Mutations in a minibinder against archaeal ribosomal protein eL14

The target is large ribosomal subunit protein eL14, from Archaea.

Target sequence: MVKVIDVGRVVVKVLGREAGRKAVVVDIVDENYVVITGPKSLSGVRRRRVNINHIEPTDKKIEIKKGASDEEVLKALEAAGLVEYMKERVKPKLFEITPADVK

Starting binder sequence: QEEERRRFLRFLRRFIRFLRRFLRRRRRPGRLYRYRVRIGSRTAIVNAWETSDGKQFFVTMNLDDGEREEMILDADEQ

The two are predicted to dock like this:
């Protein structure tokens, strides 16, 4: 399996007030935490450490160095044509799958 | 310990088959799919992101014991 969440990955927050907003992974802290930024000017997501279980990776990735500043991230997003993409919010809904369907 | 892992992997394979078919049937605007799933005595939160070309799902599965799996699934059934 390919490791999906890495530096430069565009992710979507799945929990909290910012659920559905997009961000870019700028650092991997450990197995449970990463640092992300929208930047705030694009998606409203401030640069923050977040639990990796609270984000979902997308198929979009930009080329940045670990620890890239919000300005560097913004420039890379502009170069990749992803500025409007980062502004689009995707509403998560939680559904339940019954055990009977998995047998 | 190896026995438990083997059983889990067999279940996971069946679950992935189901999930692929389930996601294919429920393609909807928004591209983000989020499910709570009971897997035997365990509970998992499954998130799936449909890629822009609609050909794949990027899937994360977070189990209640702290285990996490990441995978890329083909949207076409096999």
């Amino acid at each position: 399996m390919v490791k999906v969440i890495d530096v430069g990955r565009v992710v979507v927050k799945v929990l909290g007030r910012e659920a559905g907003r997009k961000a870019v992974v700028v650092d991997i802290v450990d197995e449970n935490y990463v640092v992300i930024t929208g930047p705030k000017s694009l998606s409203g997501v401030r640069r923050r450490r977040v639990n990796i279980n609270h984000i979902e990776p997308t198929d979009k990735k930009i080329e940045i160095k670990k620890g890239a500043s919000d300005e560097e991230v913004l420039k890379a997003l502009e170069a990749a044509g992803l500025v409007e993409y980062m502004k689009e919010r995707v509403k998560p809904k939680l559904f339940e799958i019954t055990p009977a369907d998995v047998k | 310990q190896e026995e438990e892992r083997r059983r889990f992997l067999r279940f996971l394979r069946r679950f992935i088959r189901f999930l692929r078919r389930f996601l294919r049937r429920r393609r909807r605007p928004g591209r983000l799919y989020r499910y709570r799933v009971r897997i035997g005595s365990r509970t998992a939160i499954v998130n799936a992101w449909e890629t822009s070309d609609g050909k794949q799902f990027f899937v994360t599965m977070n189990l209640d014991d702290g285990e996490r799996e990441e995978m890329i699934l083909d949207a076409d059934e096999q």

All structures and binding changes described here are computed predictions, not experimental observations.

1. F22Y+T51R has a strongly negative predicted effect. In the starting design, binder Phe22 has no stable target contact, while Thr51, in a loop, rests against the target's Asp59. The candidate cannot be placed reliably on the target. A long arginine may fit poorly beside Asp59 despite the attractive charge, but either mutation could be responsible.

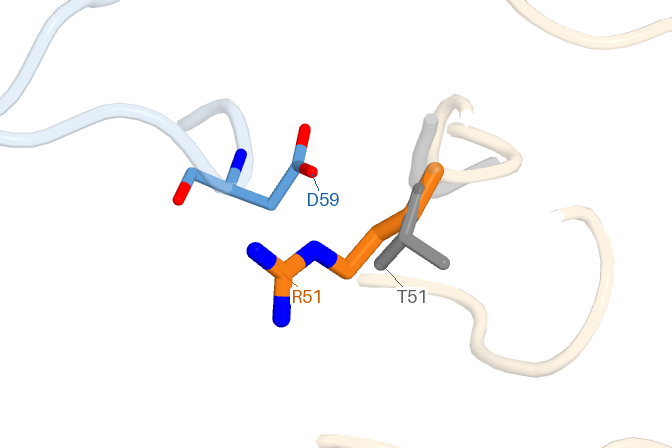
T51R is overlaid on the earlier pose beside target Asp59, with the old side chain in gray, the new one in orange and the target residue in blue. Each close-up shows one of several predicted models, with close polar atoms joined by dashes; the discussion ignores those that don't recur across predictions.

2. With S52N+T60R, predicted binding is greatly reduced. Beforehand, the backbone of binder Ser52 hydrogen-bonds to target Asp59, and binder Thr60 hydrogen-bonds to target Glu56 while touching Pro57. No dependable pose emerges afterward. Arginine may be too large for the space threonine fills, though its effect cannot be separated from that of S52N.

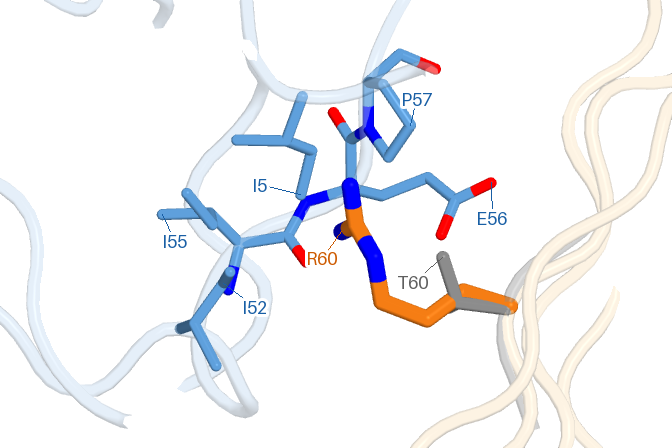
T60R is overlaid on the earlier pose among target Ile5, Ile52, Ile55, Glu56 and Pro57.

3. The V37W+I72F candidate is expected to be a much weaker binder. The binder's Val37 and Ile72 make hydrophobic contacts with target Ile97 and Val4, respectively. With aromatic rings at both strand positions, the binding geometry becomes uncertain, which suggests that at least one site lacks room for the added bulk.

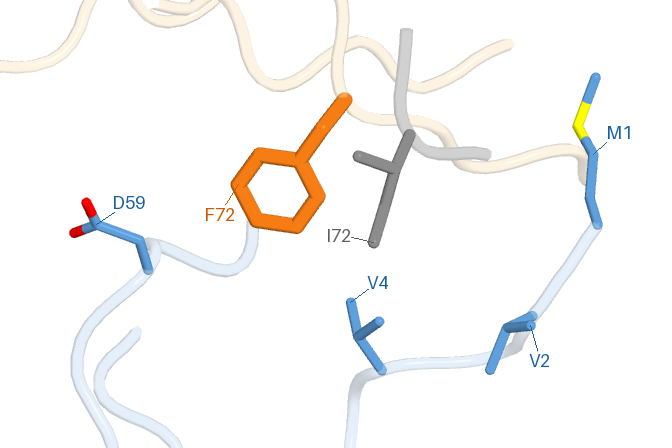
I72F is shown with target Met1, Val2, Val4 and Asp59.

4. T51S improves predicted binding and gives the new working design. Both threonine and serine sit against target Asp59, so the contacts alone do not explain the gain. Losing a methyl group may let the binder's loop settle more comfortably there.

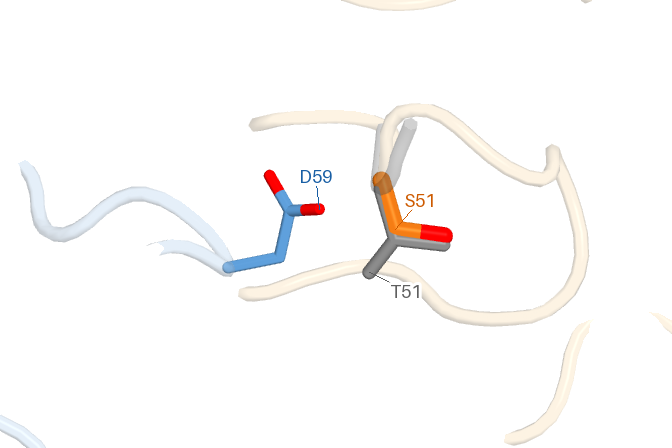
T51S is shown beside target Asp59.

5. For I39Q, the predicted effect is positive, and the mutation is carried forward. Ile39, on the binder's first strand, has no lasting target contact, whereas glutamine reaches target Pro99. In the binder's helix, Phe11 now meets target Thr98 and Pro99 as well as Val102, while Phe18 loses target Ile97 and Asp101. The benefit may come from this repacking around the target's C-terminal end.

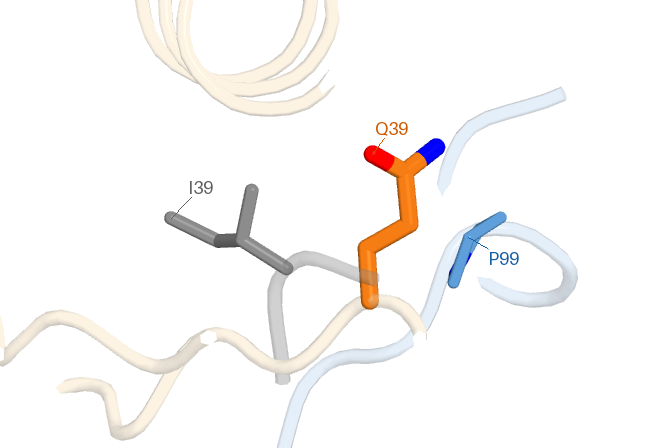
I39Q is shown near target Pro99, with the old binder overlaid on the new pose.

6. S51K sharply reduces predicted binding, so serine stays. Lysine still touches target Asp59, but no salt bridge appears. Although some contacts form elsewhere, binder Ser52 loses a hydrogen bond to target Lys60, and binder Ile72 leaves target Val4. Taken with the earlier variants at position 51, this suggests that small size matters more here than complementary charge.

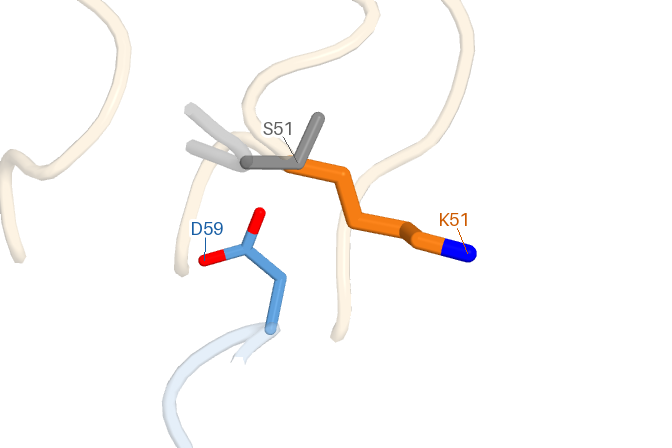
S51K is shown beside target Asp59.

7. F11I+R34Y leaves predicted binding essentially unchanged and is not kept. Binder Ile11 only grazes target Pro99, where phenylalanine covers Thr98, Pro99 and Val102. Binder Tyr34 retains arginine's packing against target Val14 and Leu94, adds Leu15, and preserves the backbone hydrogen bonds to Lys93 and Phe95. Gains at one site may offset losses at the other.

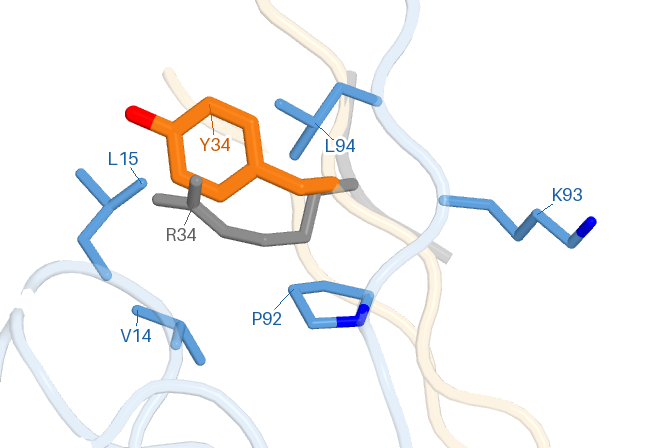
R34Y is shown with target Val14, Leu15, Pro92, Lys93 and Leu94.

8. The predicted effect of N47R is strongly negative. Asn47, on the binder's second strand, lies against target Glu56, and the arginine variant has no reliable bound arrangement. Pairing arginine with glutamate looks attractive, but a salt bridge needs space and suitable geometry, which this part of the interface probably lacks.

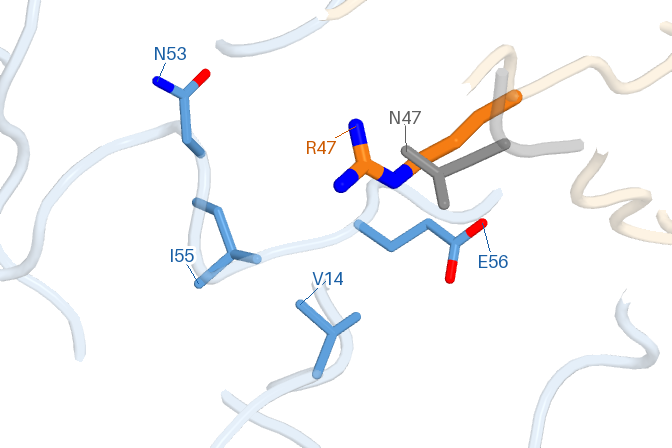
N47R is shown with target Val14, Asn53, Ile55 and Glu56.

9. R34E+E70V is expected to give a far weaker binder. In the working design, Arg34 lies against target Val14 and Leu94, and binder Glu70 hydrogen-bonds to the backbone of target Val4 and Ile5. The candidate's own pose is uncertain. A valine side chain cannot make those bonds, and glutamate may suit the hydrophobic patch less well than arginine or tyrosine, so both mutations are plausible causes.

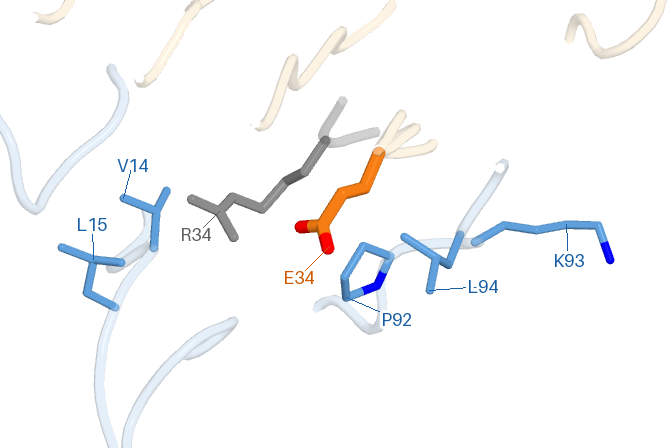
R34E is shown with target Val14, Leu15, Pro92, Lys93 and Leu94.

10. I45V has a neutral predicted effect, and the working design stands. Ile45, on the binder's second strand, only brushes target Leu94, and the shorter valine makes no persistent contact. That marginal touch apparently contributes little.

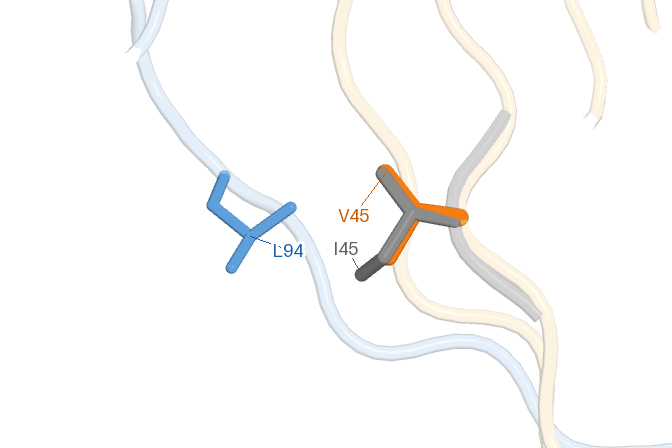
I45V is shown near target Leu94.

11. Y35F+W49F is expected to be a stronger binder and becomes the working design. Binder Phe35 keeps tyrosine's contacts with target Phe95 and Ile97. Binder Trp49 touches target Val12, Thr58 and Val90 and hydrogen-bonds to Asp59, whereas its replacement lies against Glu56 and Thr58. Elsewhere, binder Phe18, Phe22 and Leu32 gain contacts with target Ile97, Phe95 and Val12, respectively. Smaller, less polar rings may let the surfaces fit more closely, but neither mutation can be credited alone.

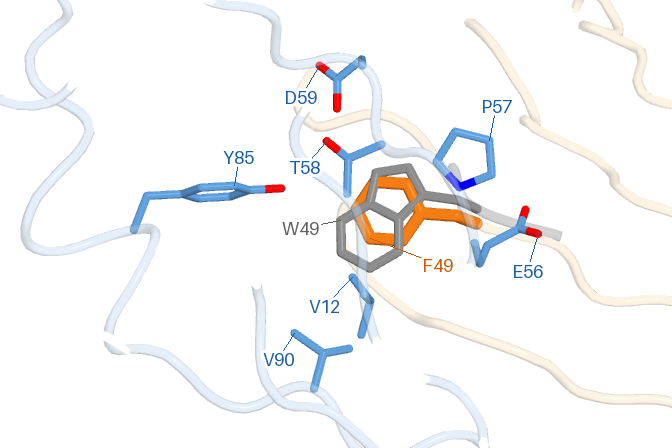
W49F is shown with target Val12, Glu56, Pro57, Thr58, Asp59, Tyr85 and Val90.

12. With F11M, predicted binding is about the same, so phenylalanine remains. Methionine reaches from the binder's helix to the same target residues, Thr98, Pro99 and Val102, and binder Phe15 picks up a contact with that valine. A flexible hydrophobic chain seems to serve as well as a ring here.

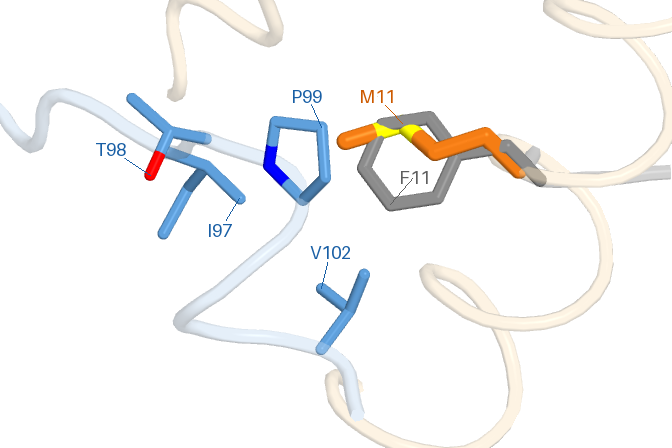
F11M is shown with target Ile97, Thr98, Pro99 and Val102.

13. V37L makes no clear difference to predicted binding and is set aside. Leucine meets target Ile97 just as valine does, while binder Phe11 and Phe15 add contacts with target Ile97 and Val102, respectively. The site appears to accept one extra carbon without benefiting from it.

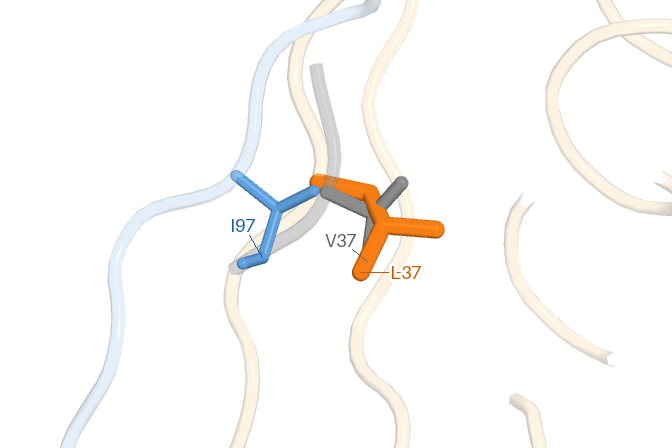
V37L is shown beside target Ile97.

14. The predicted effect of R21M is neutral, and it is not adopted. Neither arginine nor methionine at this position in the binder's helix engages the target consistently, which probably explains why removing the charge matters so little.

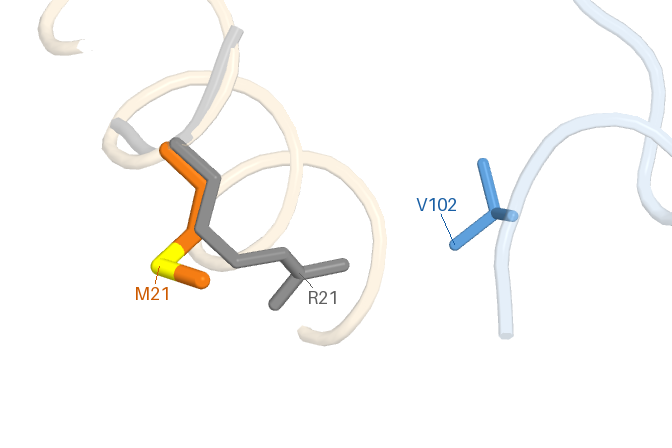
R21M is shown with target Val102.

15. For R36L+S52T, predicted binding is effectively unchanged, and neither mutation is kept. Binder Leu36 gives up arginine's salt bridge with target Glu96 but retains the backbone hydrogen bonds to Phe95 and Ile97. Binder Thr52 keeps serine's bonds to target Asp59, adds one to Lys60 and touches Tyr85. Meanwhile, binder Asp53 approaches the like-charged target Asp59, and binder Val37 loses target Ile97. These changes may roughly cancel.

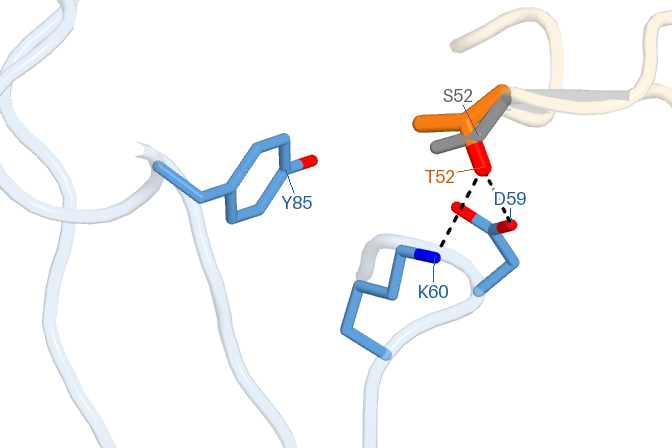
S52T is shown with target Asp59, Lys60 and Tyr85.

16. R21D leaves predicted binding about where it is, so arginine stays. Like arginine, aspartate at this helix position has no regular target partner. Binder Phe18 loses its contact with target Ile97, as it does with R21M, at no evident cost. Even charge reversal seems tolerated here.

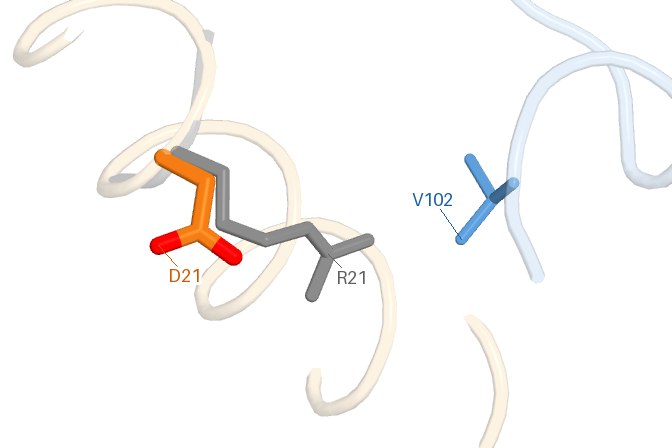
R21D is shown with target Val102.

The best design overall carries Y35F+I39Q+W49F+T51S. It has a confidently modelled interface and is expected to be a much stronger binder than the starting design.

Final binder sequence: QEEERRRFLRFLRRFIRFLRRFLRRRRRPGRLYRFRVRQGSRTAIVNAFESSDGKQFFVTMNLDDGEREEMILDADEQ

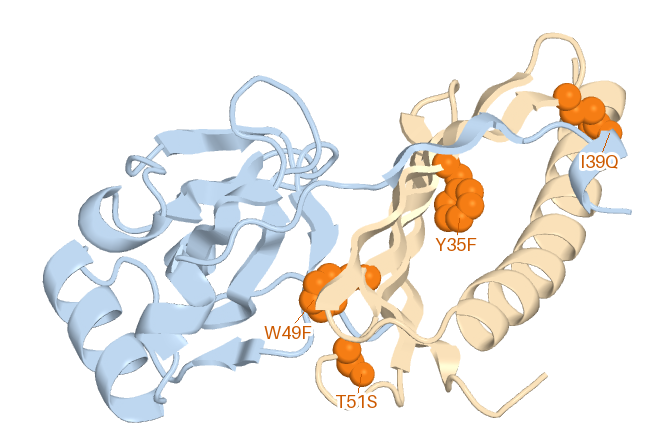
The whole final complex is shown with the target in pale blue, the binder in pale orange and the side chains of Y35F+I39Q+W49F+T51S as orange spheres.

The predictions favor a binder whose first strand pairs, through the backbone of residues 32, 34, 36 and 38, with target Lys93, Phe95 and Ile97. Hydrophobic side chains surround this pairing: binder Phe35, Val37 and the helix phenylalanines cover target Phe95, Ile97 and the C-terminal helix. Glutamine is preferred to isoleucine at binder position 39, while methionine at 11 and leucine at 37 are acceptable alternatives.

Along target Glu56 to Asp59, the predictions favor compact polar residues in the binder, namely Asn47, Ser51, Ser52 and Thr60, beside the rings of Phe58 and Phe49, the latter tested only together with Phe35. Binder Arg68 and Glu70 add hydrogen bonds to the target's backbone.

The clearest thing to avoid is a long, positively charged side chain at binder position 47 or 51, however inviting the nearby target acids look. Arginine at binder position 60, aromatic rings at 37 and 72, glutamate at 34 and valine at 70 are also suspect, though each is seen only in a double mutant. The substitutions at binder positions 21 and 45 make little predicted difference.